The binder covers the exposed edge of a β-sheet, and the sheet face beside it, on a bacterial protein of the polyketide cyclase / dehydrase and lipid transport family. Structures and outcomes alike are computed, with each mutation's effect inferred from a predicted complex rather than measured.

Target: MPRMPRPGAVRDRHGLTLPRGERVLAWARAADGSVVAGSRDALHAAEPDGGTLRIAWEQVEAADWDQDTGVLRVSEVGAWGSARPEHAWTFEDTGRLLELVRERVTASVLFQRHVPVAGRRGLRVIARRAPSGAAPVQWVYEYDEGLDPDDPTVRASAAAALAQAREQLGEL

Starting minibinder: MIKIDKNEIYFEILKDVDPDDFSPKWFKVDFKMRYNGQLYRVRGRALVRAQPDPIYEISRKKFEIEPYNE

In silico complex, binder last:
């Protein structure tokens, strides 16, 4: 996927190129003068020389914070068969940027739904994209307190819920 | 009331889970995360069983989430 600016993008007061309707949720200034920011949909950066960067959160392969050096490293999934792009910035103060990055990068939840099995108790079916982007969708069954995953009735209900959830996700 | 997204706790646990080991195993976490400007320490455990596809069954959870002051 090319990382070109979208039609209708505008610069904000930090020099960031944001698609119309995106807002900065957290930002920090790096030691080199770059501004790095997160929106709902993407990580953004504006360099002092006018260069810009936008990485959709689902395209971030990994983010690593080294508290000893103050360096945030971000890698992208990249194109198949190509080296993964990597970016690094040094911060003295990340503000709320680091927590936003961690919140957005470790997983992308595609679907979640609580399914009752016994009264109000049941399980939550969660589908997520692993951070590596190319990995299969991961399914998590989170059982409510007091339910036994090996109970035949519970197991049957979980199987039905998963089948239904997979149909809904496949329609996306 | 603490509004940390529980999914992030499970996803932290899953980093340690071998997707090819289908036996149920206890996994512990002890990590810090920041939410809305406040640092929290998350400690606890859960029983996790991996299955093909992959599927991760998480049960018997017990977590403590508390503000952490530097």
């Amino acid at each position: 996927m090319p990382r070109m600016p979208r039609p209708g993008a505008v610069r904000d007061r930090h020099g960031l190129t944001l698609p119309r309707g995106e807002r900065v949720l957290a930002w920090a200034r790096a030691a080199d003068g770059s501004v790095v920011a997160g929106s709902r949909d993407a990580l953004h950066a504006a360099e002092p020389d006018g260069g810009t960067l936008r990485i959709a959160w689902e395209q971030v392969e990994a983010a690593d914070w080294d508290q000893d050096t103050g360096v945030l490293r971000v890698s992208e999934v990249g194109a198949w068969g190509s080296a993964r792009p990597e970016h690094a910035w040094t911060f003295e103060d990340t503000g709320r940027l680091l927590e936003l990055v961690r919140e957005r990068v470790t997983a992308s939840v595609l679907f979640q739904r609580h399914v009752p099995v016994a009264g109000r108790r049941g399980l939550r079916v969660i589908a997520r994209r692993a951070p590596s982007g190319a990995a299969p969708v991961q399914w998590v069954y989170e059982y409510d307190e007091g339910l036994d995953p090996d109970d035949p009735t519970v197991r049957a209900s979980a199987a039905a819920a998963l089948a239904q959830a997979r149909e809904q996700l496949g329609e996306l | 009331m603490i509004k940390i997204d529980k999914n992030e706790i499970y996803f932290e646990i899953l980093k340690d889970v071998d997707p090819d080991d289908f036996s149920p195993k206890w996994f512990k976490v002890d990590f810090k995360m920041r939410y809305n400007g406040q640092l929290y320490r998350v400690r606890g455990r859960a029983l996790v069983r991996a299955q093909p596809d992959p599927i991760y069954e998480i049960s018997r959870k017990k977590f403590e989430i508390e503000p952490y002051n530097e």

The binder's third strand pairs with the backbone of target Trp139, Tyr141 and Tyr143, while its first helix lies against the sheet. Each design is made from the template, the best sequence so far.

Mutating Phe11 to Leu and Asn36 to Arg reduces predicted binding. In the template, helix residue Phe11 rests on target Ala107, Val109 and Arg128, while loop residue Asn36 has no consistent partner. Leucine may fit that patch less well, but the variant cannot be placed reliably.

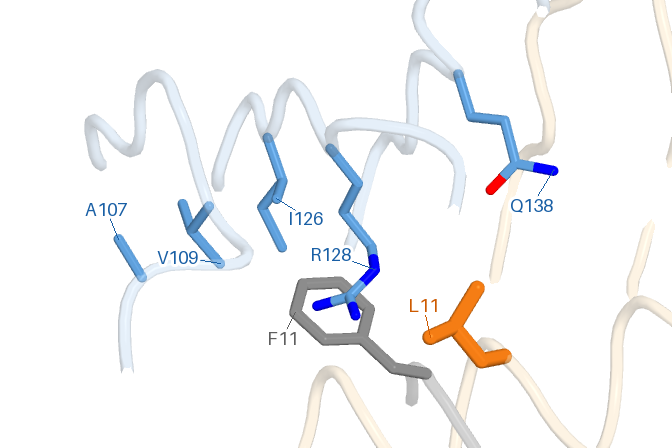
Phe11 to Leu near target Ala107, Val109 and Arg128, with the old side chain gray, the new one orange and target residues blue. Only one of the repeated predictions is pictured each time, with dashes for its possible hydrogen bonds; the text goes by what most predictions agree on, which may be fewer bonds.

With Leu14 to Gln and Glu57 to Asp, predicted binding falls sharply. Leu14 only grazes the target from the helix, whereas Glu57, on the pairing strand, lies against target Tyr141 and Tyr143. No dependable pose emerges, though aspartate's shorter reach and poorer strand propensity could contribute.

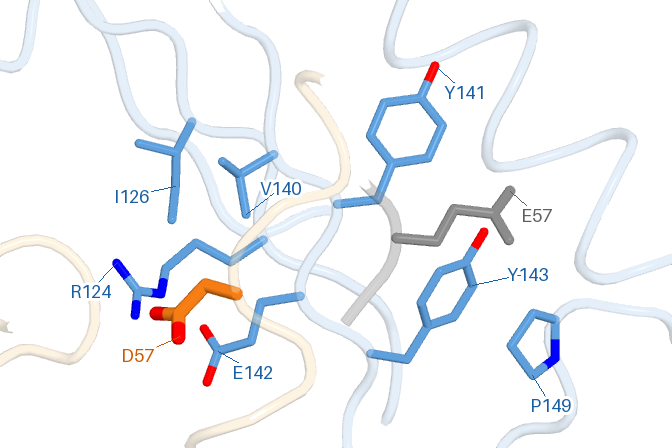
Glu57 to Asp, laid onto the template's pose, beside target Tyr141 and Tyr143.

Phe31 to Leu with Pro54 to Asn improves predicted binding and becomes the template. Neither residue at position 31, in the first strand, steadily touches the target. Asn54, just before the pairing strand, keeps proline's backbone bond to target Trp139, adds hydrogen bonds to the Pro136 and Val137 backbone, and meets Gln138. Its ability to donate hydrogen bonds may explain the gain, but the pose also shifts, bringing binder Arg34 and Asn36 to target Asp64.

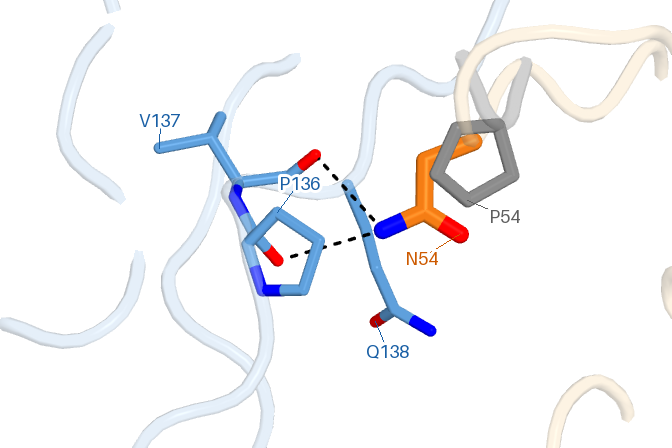
Pro54 to Asn beside target Pro136, Val137 and Gln138, with the old binder laid onto the new pose.

Changing Phe11 to Ile and Lys61 to Leu lowers predicted binding. Ile11 retains target Arg128 but loses Val109. Leu61, in the loop after the pairing strand, gives up lysine's hydrogen bond to the target Tyr143 backbone and scarcely reaches Glu142. Either loss could matter.

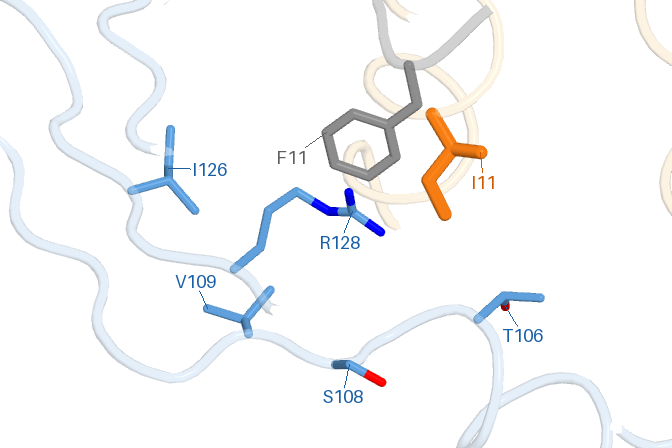
Phe11 to Ile near target Val109, Ile126 and Arg128.

Tyr10 to Leu and Glu57 to Tyr leave predicted binding essentially unchanged, so the template stays. On the helix, Leu10 still touches target Glu142, without tyrosine's hydrogen bond, and Tyr57 meets the same target tyrosines as glutamate did. Target Glu142 also trades a salt bridge with binder Lys6 for one with Arg60, so gains and losses may cancel.

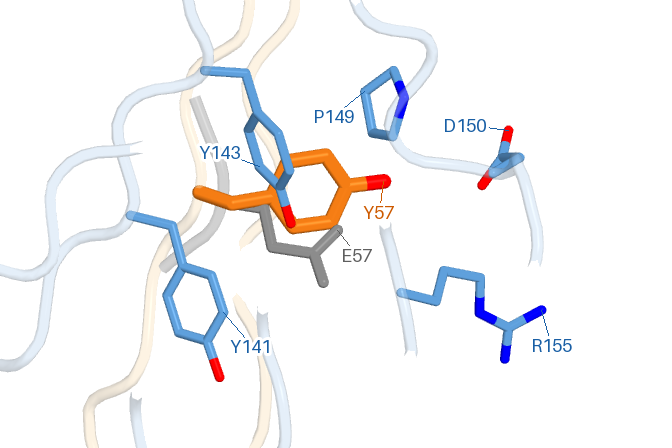
Glu57 to Tyr beside target Tyr141 and Tyr143.

After Asn36 to Ala and Arg49 to Phe, predicted binding is reduced. The loop loses its backbone hydrogen bond to target Asp64, and the second strand loses the salt bridge from Arg49 to target Asp150. Phenylalanine cannot supply that charge and finds no steady contact instead.

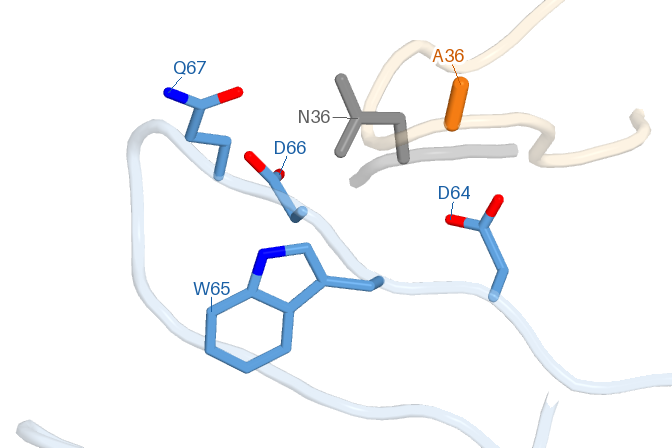
Asn36 to Ala near target Asp64 and Trp65.

Asp53 to Val with Ile58 to Leu greatly reduces predicted binding. Loop residue Asp53 is peripheral, but Ile58 sits on target Val140 and pairs with the Tyr141 and Tyr143 backbone. The variant's placement is uncertain; losing a β-branched side chain, which favors an extended strand, is a plausible cause.

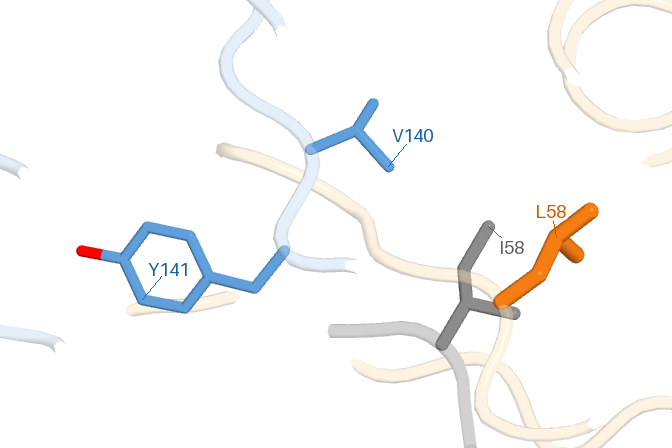
Ile58 to Leu, laid onto the template's pose, beside target Val140 and Tyr141.

Gln51 to Asp and Ile58 to Trp also cut predicted binding steeply, again leaving no trustworthy pose. Gln51, on the second strand, has no regular target contact, so suspicion falls on position 58, where tryptophan is bulky and likewise lacks β-branching.

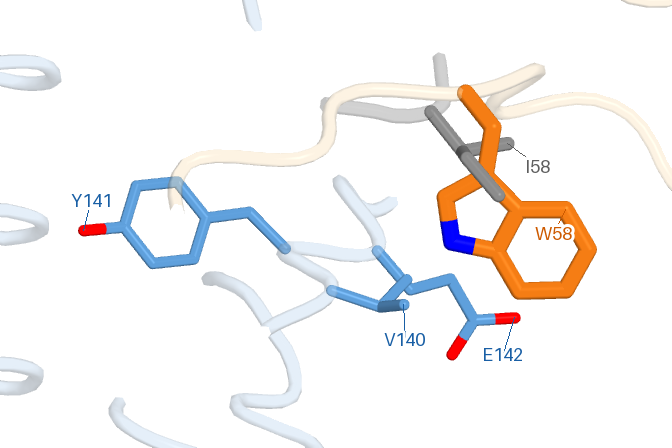
Ile58 to Trp, laid onto the template's pose, near target Val140 and Glu142.

For Phe11 to Tyr with Glu12 to Asn, predicted binding is much reduced. Tyr11 leaves target Val109 and Arg128 for Val105 and Thr106, and hydrogen-bonds to the target Glu61 backbone. The pose shifts, and binder Asn7 loses its bonds to target Gln112 and Arg124. Asn12 removes a negative charge near target Glu61, but any benefit is outweighed, perhaps because the new hydroxyl draws the helix aside.

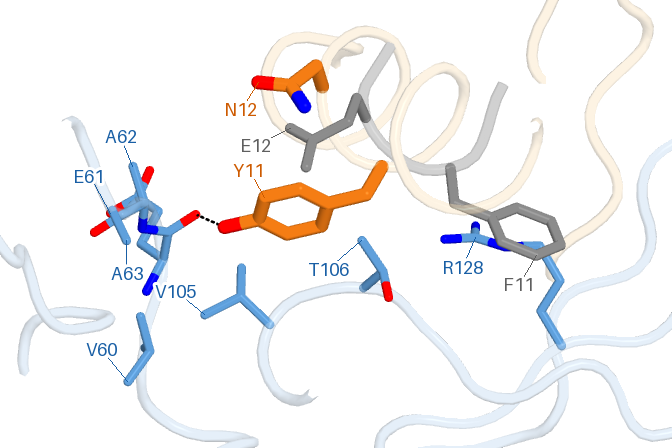
Phe11 to Tyr and Glu12 to Asn near target Glu61, Val105 and Thr106, with the old binder laid onto the new pose.

Together, Asn54 to Gly, Ser59 to Pro and Lys61 to Ser strongly reduce predicted binding. Gly54 keeps only the backbone bond to target Trp139, and the short Ser61 loses the bond to target Tyr143. Pro59 adds contact with that tyrosine, apparently too little to offset losses at both ends of the strand.

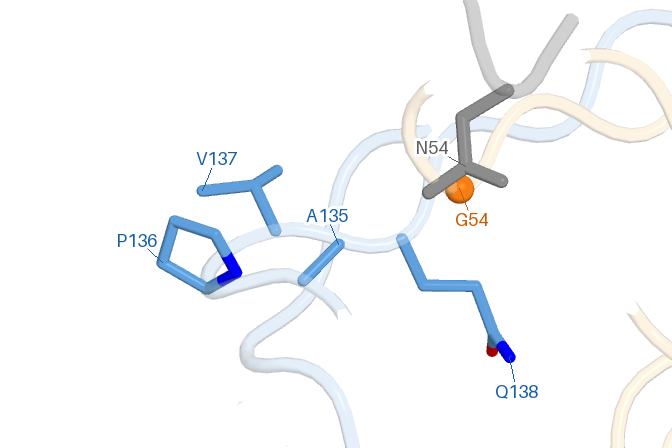
Asn54 to Gly beside target Pro136, Val137 and Gln138.

With Phe11 to Met, Asp16 to Gly and Asn54 to Glu, predicted binding improves, and all three enter the template. Flexible Met11 keeps target Arg128 and exchanges Val109 for Glu61, while Gly16, also in the helix, just brushes target Trp80. Glu54 retains the backbone pairing and touches target Ala135, giving up asparagine's extra hydrogen bonds. Binder Glu8 gains a salt bridge to target Arg84, and no single mutation can be credited.

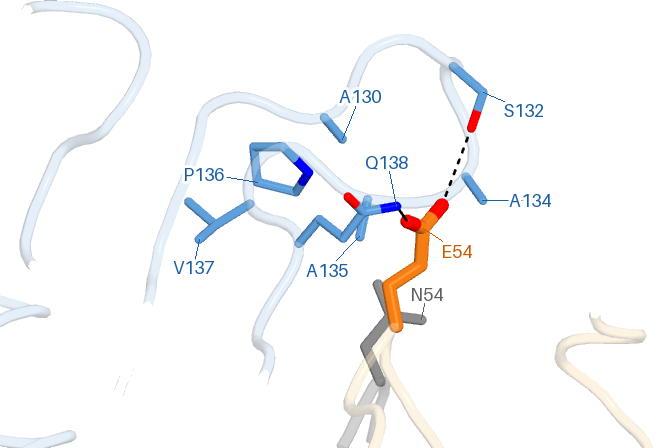
Asn54 to Glu near target Ala135, Pro136 and Gln138.

Glu8 to Ile, Glu54 to Met and Glu57 to Arg bring a large drop in predicted binding. Ile8 cannot keep the helix's salt bridge to target Arg84, Met54 moves from target Ala135 to Gln138, and Arg57 keeps both tyrosine contacts. Removing these acids together may matter, but the contacts single out none.

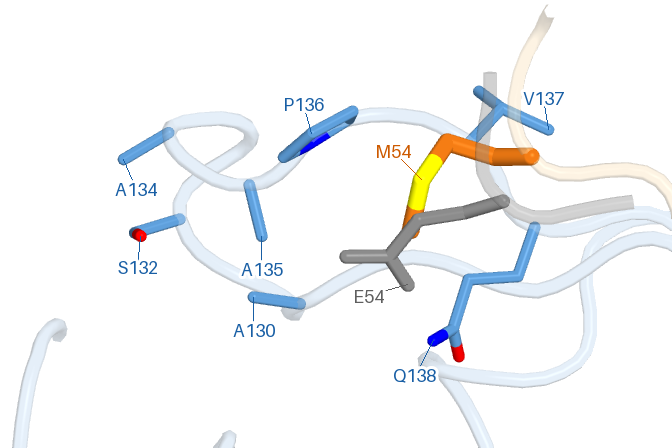
Glu54 to Met beside target Ala135 and Gln138.

Glu8 to Arg with Ile58 to Val raises predicted binding, giving a new template. Arg8 forms a salt bridge with target Glu61, although it sits near the like-charged Arg84, and binder Glu12 no longer lies close to that target glutamate. Val58 preserves the strand pairing and leans on target Glu142 instead of Val140, consistent with a preference for β-branching here.

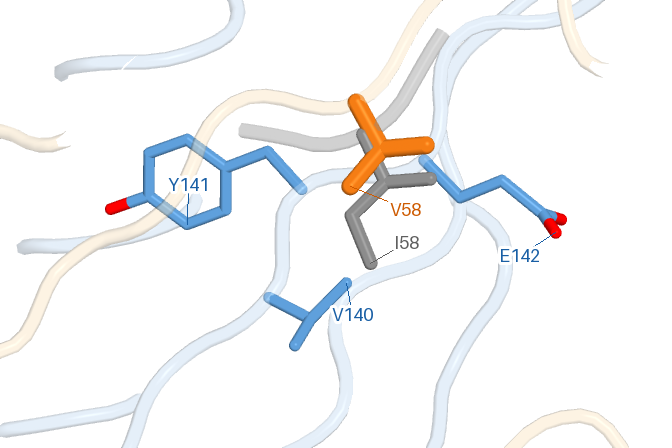
Ile58 to Val beside target Val140, Tyr141 and Glu142.

Mutating Phe22 to Tyr and Glu54 to Asn sharply reduces predicted binding. Loop position 22 has no lasting target contact either way. Asn54 loses glutamate's contact with target Ala135 and its hydrogen bond to Gln138, without recovering the bonds asparagine made earlier. Its value seems to depend on the surrounding design.

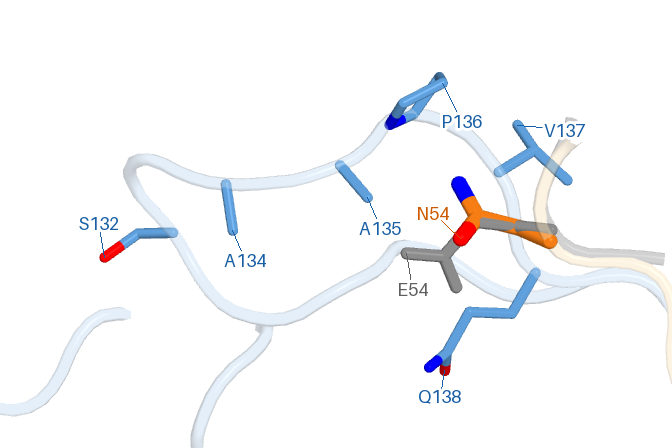
Glu54 to Asn near target Ala135 and Gln138.

With Asn7 to Tyr, Leu14 to Arg and Arg34 to Ala, predicted binding is far lower. In the template, Asn7 touches target Val109, Leu14 skims Gln138 and Val140, and first-strand Arg34 lies against target Asp64 and Arg73. Larger helix residues may crowd the sheet while alanine removes packing, but the pose is too uncertain to tell.

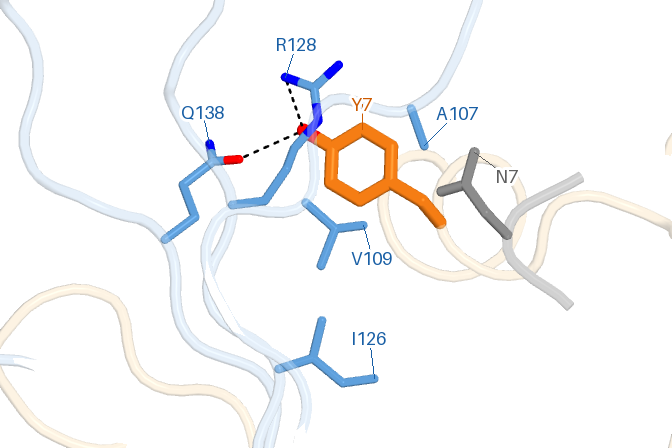
Asn7 to Tyr near target Val109, Ile126 and Arg128.

Tyr35 to Leu and Ile55 to Leu greatly weaken predicted binding. Position 35, on the first strand, still grazes target Asp64, and position 55, on the pairing strand, still rests on target Trp139 and Tyr141. The contacts do not explain the loss.

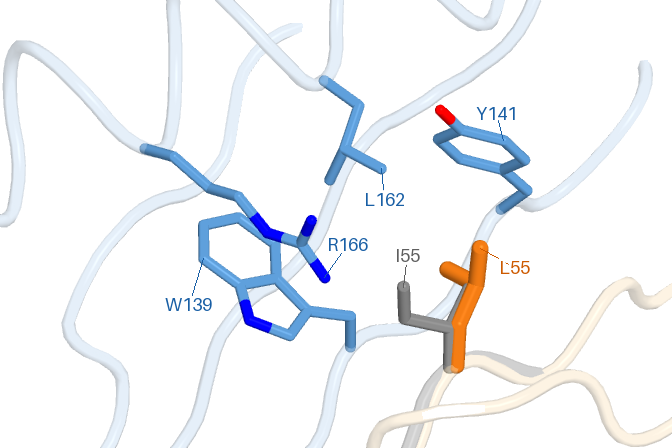
Ile55 to Leu beside target Trp139 and Tyr141.

Lys32 to Ile, Arg34 to Ile and Ile55 to Met reduce predicted binding heavily. The first strand loses its backbone bond to target Arg84 and its contact with Arg73, and binder Lys15 leaves target Val77 and Trp80. Met55 keeps its aromatic neighbors. Isoleucines may suit the charged patch poorly, though position 55 could also contribute.

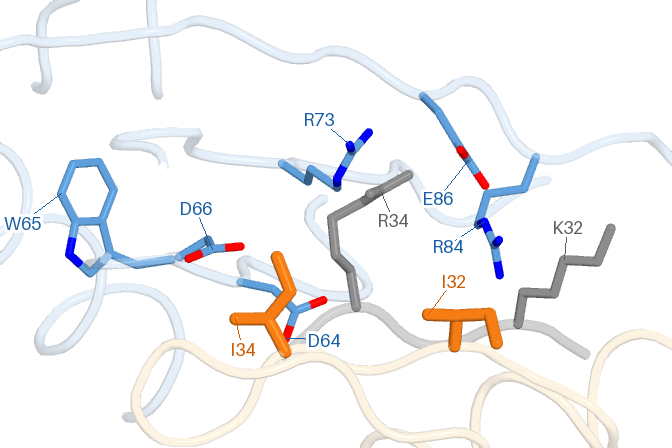
Arg34 to Ile and Lys32 to Ile near target Asp64, Arg73 and Arg84.

The best design overall carries Glu8 to Arg, Phe11 to Met, Asp16 to Gly, Phe31 to Leu, Pro54 to Glu and Ile58 to Val. Its predicted binding is much improved over the start, and its interface is confidently modelled.

Final sequence: MIKIDKNRIYMEILKGVDPDDFSPKWFKVDLKMRYNGQLYRVRGRALVRAQPDEIYEVSRKKFEIEPYNE

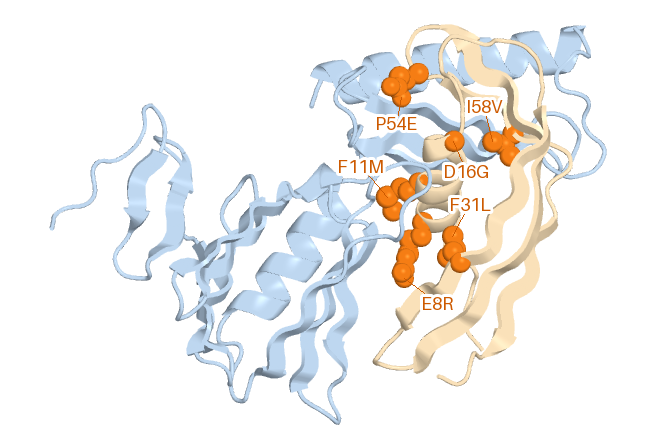
The final complex, with the target pale blue, the binder pale orange and side chains that differ from the start as orange spheres.

The predictions favor a binder whose residues 54 to 58 extend the target's sheet along Trp139, Tyr141 and Tyr143. They prefer a polar side chain at binder position 54, best glutamate, with isoleucine at 55 and β-branched valine or isoleucine at 58. On the helix, they favor methionine at 11 against target Arg128 and a salt-bridging residue at 8. Around this core, binder Lys32, Arg34, Asn36, Arg49 and Lys61 supply polar contacts and packing worth keeping. Designs fare worse with leucine, isoleucine or tyrosine at 11, glycine or methionine at 54, leucine or methionine at 55, leucine or tryptophan at 58, or hydrophobic replacements around the polar rim. Because the mutations come in groups, each of these preferences remains an inference.